# Mutating a nanobody against single-stranded DNA-binding protein

The target was single-stranded DNA-binding protein: MNKVILIGRLCRDPDLKNTTTGKAVATFNLAVDRRFKNKDGQKEADFVPIVVWGKQAEFAGQYLSKGSQIGVSGRLQVRSYDAQDGQRRYVTEVVADEINFISTKPKEGAKRSQQVPDEPMGLDADFHLMANDDDIPF

The starting nanobody, numbered sequentially rather than by an antibody scheme, was: EVQLVESGGGLVQPGRSLTLSCAASGFTVDDDLVGWYRQAPGKQRELVAAIFDDYIYYADSVKGRFTISRDNAKNSIYLQMNSLRPEDTALYYCARILSSPLHGEGVWGQGTQVTVSS

Predicted complex (target, then binder):
């Protein structure tokens, strides 16, 4: 059994790209609060790399942005690659199975970007994502 | 074009302090996950400290001795290194931290050498 469940905020807008075979992939770092403040009042966090494939990647690219608070359910993956300098490197990341929108970090003034879209763009047929504010179960 | 330029490295005695600076261009340090990595000879590159918004990370080996900070007006990040030890000897890189090599390895500076001689 390999299962990871995280709640955190996106450190930037998702990087959305298609592979050479045309499959969508989105990546971002998730700031996961350690629930401690240091003596200077700073929030300690883990910055967890998240990888999302397929239609969920397209959803992430369309609806998530820097500061979005999400729940991620997925699996831990450790993989290696050969870097440009010839060094083998290891990456630990979470491959998301499910993304649940929780909130968007507020901006000054009323902006539409702080909410989950009310109408999923075909995602309810292929993904079981939160549809609107009334359905966010946390 | 994204560029990162590190400075402030040098040779110091154990127990002394050093401040590293990193000037960024092509992106805003306040809008991204940024931080410092280091690589000692024969070792893998490790994340030393990182900052995003009001969240921070420090590696256990430097917690309590190193402090990361930002100056958004100068679009720069800093690493204050106190109580330096010989094991802190490394090439220090400022970085815009990307989550996956699928989108590149991230953007790194040239590095600045810190040597702590016993």
């Amino acid at each position: 059994m390999n299962k990871v469940i995280l709640i955190g905020r996106l450190c930037r807008d998702p990087d959305l790209k298609n592979t050479t075979t045309g499959k969508a992939v989105a990546t971002f770092n998730l700031a996961v609060d350690r629930r401690f403040k240091n003596k200077d009042g700073q929030k300690e966090a883990d910055f967890v790399p998240i990888v999302v494939w397929g239609k969920q990647a397209e959803f992430a690219g369309q609806y998530l942005s820097k500061g979005s608070q999400i729940g991620v359910s997925g699996r831990l993956q450790v993989r290696s690659y050969d870097a440009q300098d010839g060094q083998r490197r290891y990456v630990t990341e979470v491959v998301a199975d499910e993304i649940n929108f929780i909130s968007t970090k507020p901006k000054e003034g009323a902006k539409r970007s702080q909410q989950v879209p009310d109408e999923p763009m075909g995602l309810d047929a292929d993904f079981h994502l939160m549809a609107n504010d009334d359905d966010i179960p946390f | 074009e994204v560029q990162l330029v590190e400075s402030g490295g040098g040779l110091v005695q154990p127990g002394r302090s050093l401040t590293l600076s990193c000037a960024a261009s092509g992106f805003t340090v306040d809008d991204d996950l940024v931080g410092w990595y280091r690589q000692a000879p024969g070792k893998q590159r490790e994340l030393v400290a990182a900052i995003f918004d009001d969240y921070i990370y420090y590696a256990d080996s430097v917690k309590g001795r190193f402090t990361i900070s930002r100056d958004n007006a100068k679009n720069s990040i800093y690493l204050q290194m106190n109580s330096l030890r010989p094991e802190d000897t490394a090439l220090y890189y400022c970085a815009r931290i990307l989550s996956s090599p699928l989108h590149g390895e991230g953007v790194w500076g040239q590095g600045t050498q810190v040597t702590v001689s016993s």

All structures and effects on binding described here came from a prediction model, so they are plausible estimates and not measurements.

Mutant 1. The CDR3 mutations P101→F and H103→Y left predicted binding about level with the starting nanobody, which remained the reference. Phenylalanine lay against target R79, Y81 and V91, as proline had. Histidine had hydrogen-bonded to target T27 and the D15 backbone and touched K17, whereas tyrosine found no stable partner. The contacts did not explain why that loss carried no net cost.

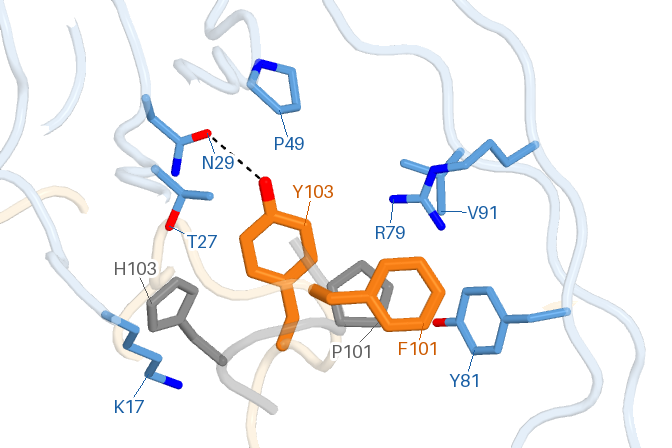
P101→F and H103→Y are shown near target K17, T27, R79, Y81 and V91, with old side chains gray, new ones orange and target residues blue. Only one of the repeated predictions is pictured each time, with dashes for its possible hydrogen bonds; the discussion ignores those that don't recur across predictions.

Mutant 2. Y55→F in CDR2 and L102→I in CDR3 scored about the same as the reference and were not kept. Phenylalanine preserved the tyrosine's contacts with target A31, D33, K43, A45 and F47, suggesting that the hydroxyl mattered little. Leucine had only grazed the target, while isoleucine settled against its V25, V51, W53 and F138, but the added packing brought the pair no advantage.

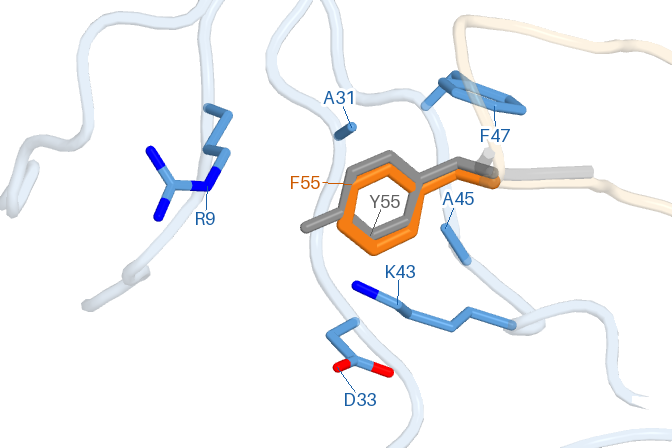
Y55→F is shown among target A31, D33, K43, A45 and F47.

Mutant 3. With D32→E in CDR1, predicted affinity held steady, and the reference stood. Both acids formed a salt bridge with target R12. The flexible arginine could presumably accommodate either length of side chain.

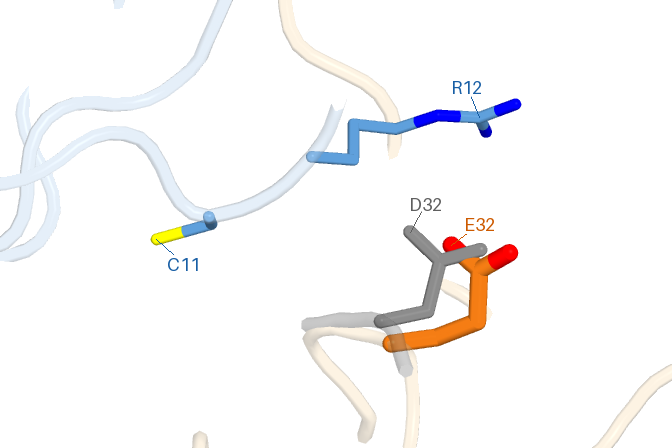
D32→E is shown beside target C11 and R12.

Mutant 4. Combining D53→Q in CDR2 with E105→M in CDR3 made no appreciable difference to predicted binding, and neither was retained. Binder position 53 had no lasting contact before or after. Glutamate had rested on target Y81 and paired with R89, whereas neutral methionine merely brushed Y81. Either that salt bridge was worth little, or a new hydrogen bond from the binder's D31 backbone to target K66 offset its loss.

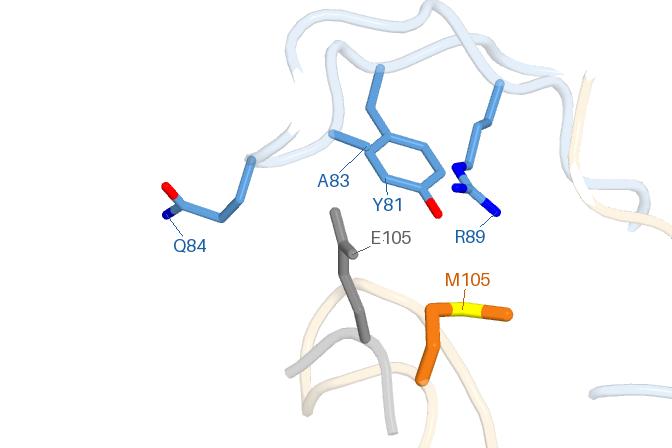
E105→M is shown near target Y81, A83 and R89.

Mutant 5. D54→W in CDR2 and L102→Y in CDR3 were together predicted to impair binding and were discarded. Aspartate had engaged target K43 through packing, a salt bridge and a backbone hydrogen bond; tryptophan hardly reached it. Tyrosine, unlike the loosely placed leucine, packed against target T27, V51, W53, R79 and F138 and hydrogen-bonded to R79. Either bulky replacement could have been responsible, and the richer CDR3 contacts did not ensure a better result.

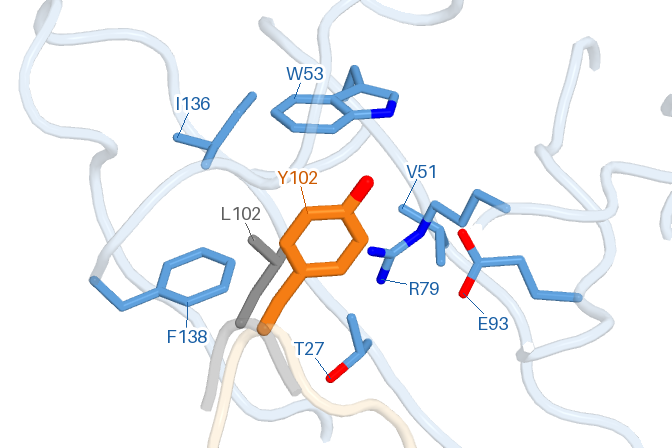
L102→Y is shown with target T27, V51, W53, R79 and F138.

Mutant 6. P101→Y in CDR3 was predicted to improve binding, and this mutant became the reference. Proline had contacted target R79, Y81 and V91, but tyrosine occupied another patch of the strands, formed by V25, T27, V51 and W53. Its neighbours shifted too: binder L98 met target R12, and binder L102 met target D15 and K17. The gain probably reflected both an aromatic ring on a largely nonpolar surface and the rearranged loop. Phenylalanine, accompanied by H103→Y in mutant 1, had not made this move.

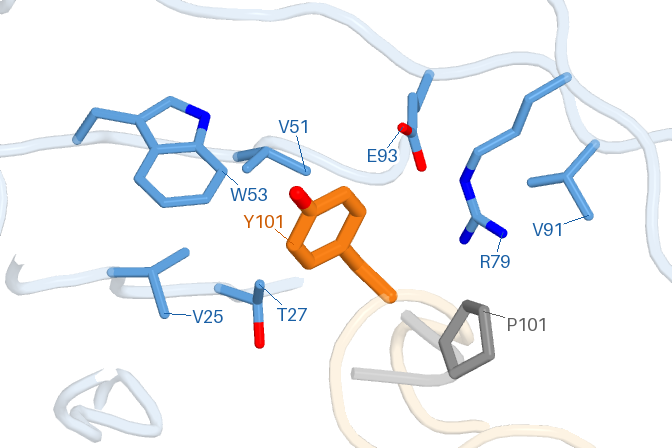
P101→Y is shown with target V25, T27, V51, W53, R79 and V91.

Mutant 7. L102→A in CDR3 scored below the reference, so leucine stayed. In the rearranged loop it had lain across target D15, K17 and T27, and alanine held none of these contacts. A methyl group was apparently too short, and a new contact between binder Q44 and target Y90 did not compensate.

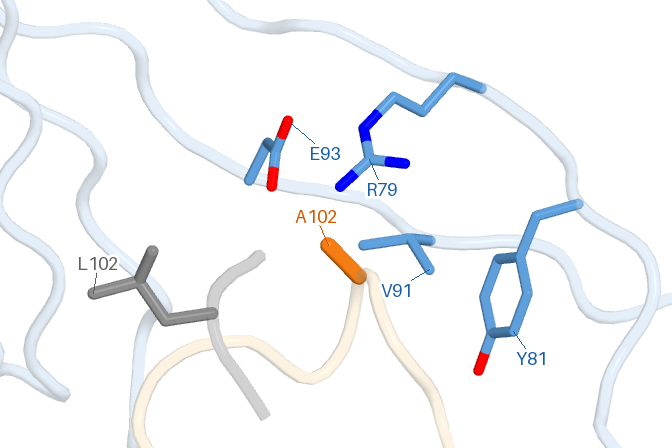
L102→A is shown with target R79, Y81, V91 and E93, the old binder being superimposed on the new pose.

Mutant 8. I51→T in CDR2 left the nanobody about as likely to bind, by the model, and was not adopted. Isoleucine had only skimmed target Q42, and threonine only skimmed target F47. So marginal a position seemed indifferent to the added polarity.

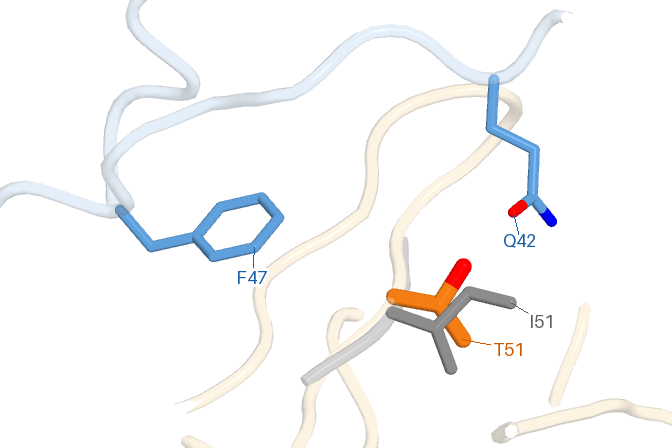
I51→T is shown near target Q42 and F47.

Mutant 9. The adjacent CDR2 mutations Y55→I and I56→T produced a large predicted loss and were rejected. Tyrosine had covered target A31, D33, K43, A45 and F47, while binder I56 had touched target Q42 and E44 and formed main-chain hydrogen bonds with K43 and A45. The model could not place the mutant reliably, so no new contacts could be read. This segment probably anchored the complex, although the two mutations' effects could not be separated.

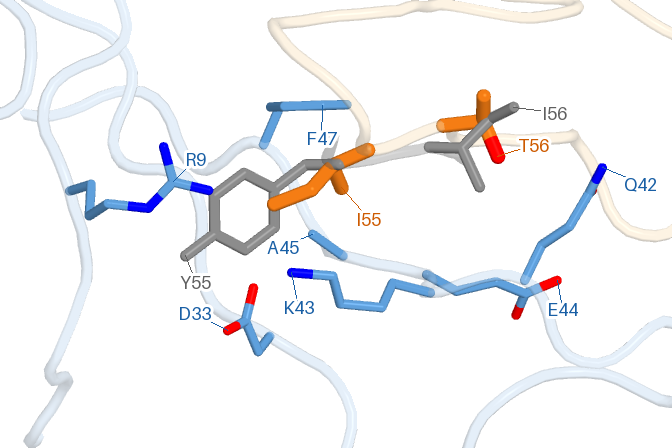
Y55→I and I56→T are shown with target D33, Q42, K43, E44, A45 and F47.

Mutant 10. When D32→E in CDR1 was paired with Y55→R in CDR2, predicted affinity rose, and both entered the reference. Glutamate maintained the salt bridge to target R12. Arginine, like tyrosine, lay along target K43 and A45, but it added a salt bridge to D33, despite the nearby positive charges of R9 and K43. Because D32→E alone had been neutral in an earlier background, the arginine was the likelier source of the gain.

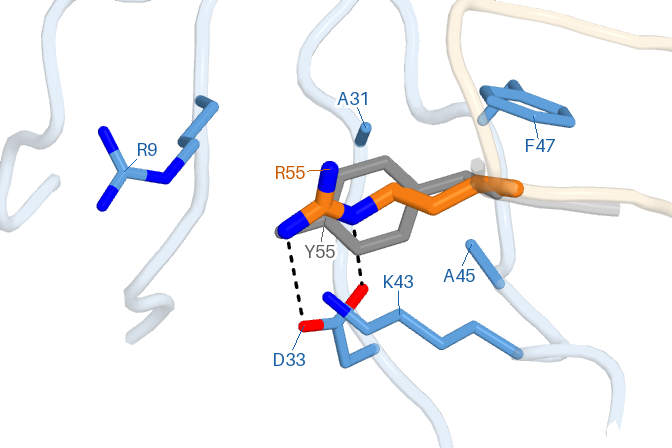
Y55→R is shown among target R9, D33, K43, A45 and F47.

Mutant 11. L98→T in CDR3 made the nanobody less likely to bind, by the model, and was dropped. Leucine had leaned on target R12, whereas threonine instead made a hydrogen bond through its backbone to target N29. Binder I97 lost its own bond to N29, binder S100 its bond to target R79, and binder Y101 its contact with target V51. The leucine may therefore have helped to position the whole loop.

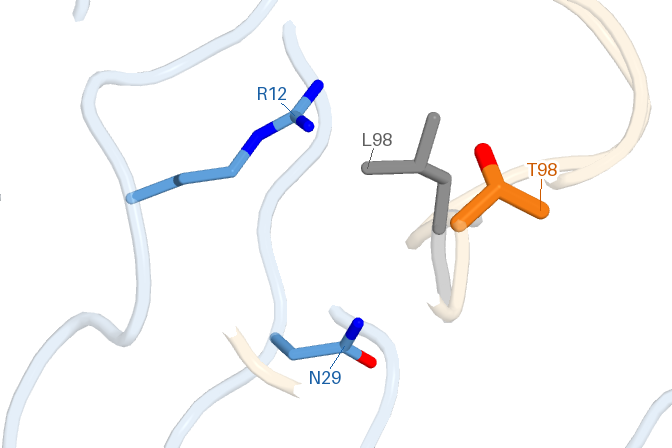
L98→T is shown beside target R12 and N29.

Mutant 12. D54→S in CDR2 scored level with the reference, which kept its aspartate. The packing and salt bridge with target K43 dwindled to a glancing contact. That charge pair thus appeared dispensable, suggesting that its removal alone did not account for the predicted loss in mutant 5.

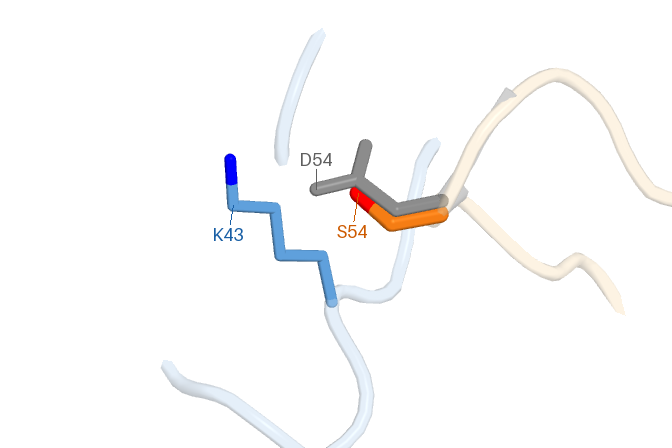
D54→S is shown next to target K43.

Mutant 13. With A50→M in CDR2 and G106→S in CDR3, predicted affinity fell sharply, and neither was kept. Methionine touched target F47 as alanine had, and binder position 106 remained without a steady partner. Elsewhere, binder Q39 and S100 lost hydrogen bonds to target Q87 and R79 respectively, and binder Y101 left target V25. Crowding by methionine or loss of glycine's backbone freedom might have shifted the binder, but the local contacts did not settle the cause.

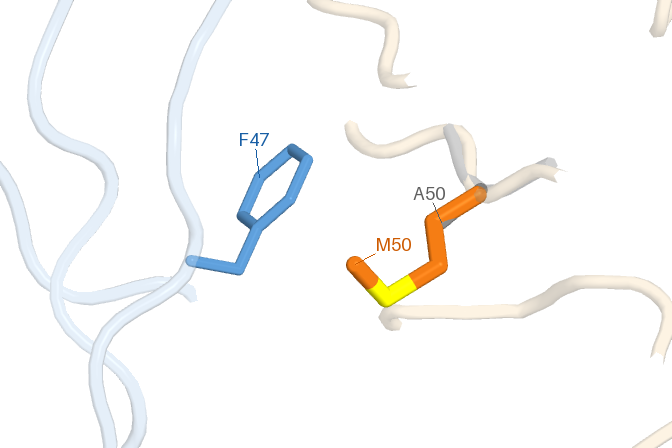
A50→M is shown against target F47.

Mutant 14. F52→W in CDR2 gave a predicted gain and was carried into the reference. Phenylalanine had contacted target L10, C11, A31, F47 and K66. Tryptophan kept all but K66, extended to R9 and G67, and hydrogen-bonded to the C11 backbone. The indole probably suited this site because it offered both a broader face and an NH donor, which phenylalanine lacks.

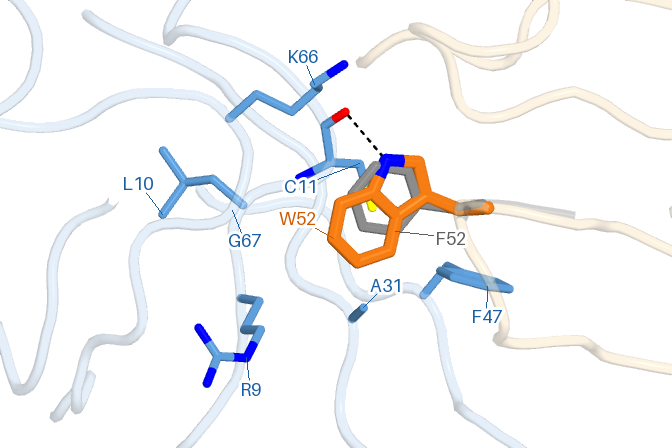
F52→W is shown among target R9, L10, C11, A31, F47, K66 and G67.

Mutant 15. I56→W in CDR2 and I97→W in CDR3 scored below the reference and were set aside. Binder W56 retained the contact with target Q42 and the main-chain bonds to K43 and A45, but lost E44. Binder W97 gave up isoleucine's backbone bond to target N29 and lay against target R12, which parted from binder L98 and E32; that glutamate paired with target K66 instead. Disruption around R12 was a plausible cause, though neither mutation was tested alone.

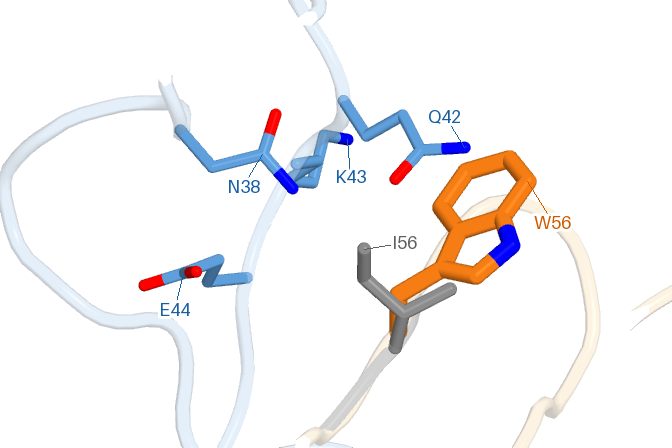
I56→W is shown near target N38, Q42, K43 and E44.

Mutant 16. I56→Y in CDR2 and S99→P in CDR3 scored above the reference, and both were adopted. Tyrosine behaved much as tryptophan had, keeping target Q42 and the main-chain bonds while losing E44. Serine had touched only target T27, but proline also reached F28, N29 and P49, and its ring may have stiffened the loop in a suitable shape. Binder D53 also gained a salt bridge to target K105, which now lay near the like charge of binder R55. The predicted gain could be assigned only to the pair.

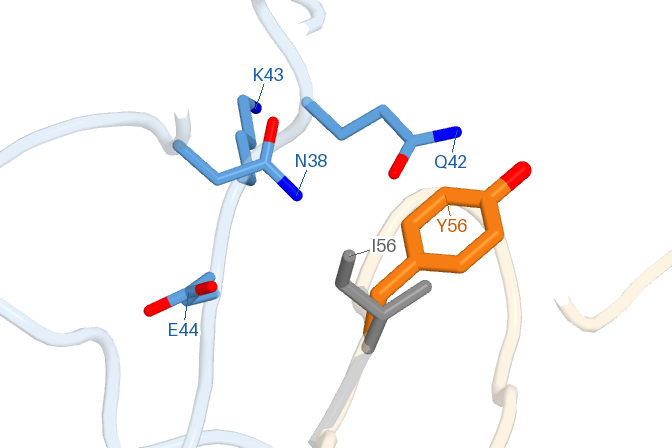
I56→Y is shown near target N38, Q42, K43 and E44.

Mutant 17. Y57→D in CDR2 and P99→L in CDR3 were predicted to impair binding severely, leaving the reference unchanged. Aspartate still touched target F47 and added a salt bridge to R34. Leucine kept proline's contacts with target N29 and P49 but lost T27 and F28. The links from binder D53 to target K105 and from binder S100 to target R79 also disappeared. Losing the aromatic ring, the proline's constraint or both apparently outweighed the new charge pair.

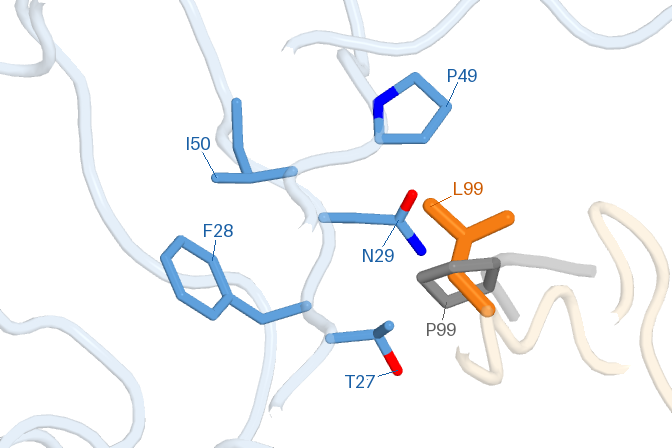
P99→L is shown with target T27, F28, N29 and P49.

The best design was mutant 16, which carried D32→E, F52→W, Y55→R, I56→Y, S99→P and P101→Y. Its predicted binding was far better than that of the starting nanobody, and its interface was modelled with confidence.

Its sequence was: EVQLVESGGGLVQPGRSLTLSCAASGFTVDDELVGWYRQAPGKQRELVAAIWDDRYYYADSVKGRFTISRDNAKNSIYLQMNSLRPEDTALYYCARILPSYLHGEGVWGQGTQVTVSS

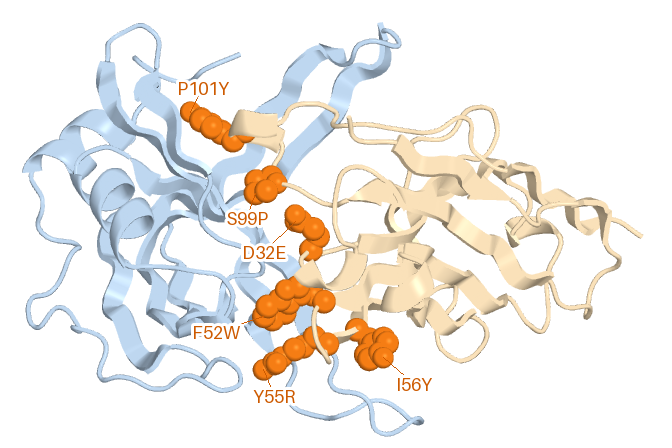
The final complex is shown with the target pale blue, the binder pale orange and the side chains that differ from the start as orange spheres.

Overall, the predictions favored a binder that held this target through both CDR2 and CDR3. In CDR2 they favored tryptophan at 52, covering the surface around target C11 and F47 while donating a hydrogen bond, and probably arginine at 55, reaching target D33. Position 56 supplied main-chain bonds to target K43 and A45 with either isoleucine or an aromatic residue. A small residue at 50 and an aromatic one at 57 seemed the safer choices against target F47, although that evidence came from double mutants.

In CDR3 the predictions favored tyrosine at 101 on the patch around target V51 and W53, leucines at 98 and 102, and proline at 99 in company with tyrosine at 56. In CDR1, either acid at 32 served target R12. The changes to avoid were shortening either leucine and the paired replacements that disturbed the 55–56 segment, displaced the partners of target R12, or put large aromatics at both 54 and 102. Losing the bond from binder S100 to target R79 repeatedly accompanied a predicted loss, whereas the salt bridges from binder 54 and 105 appeared expendable.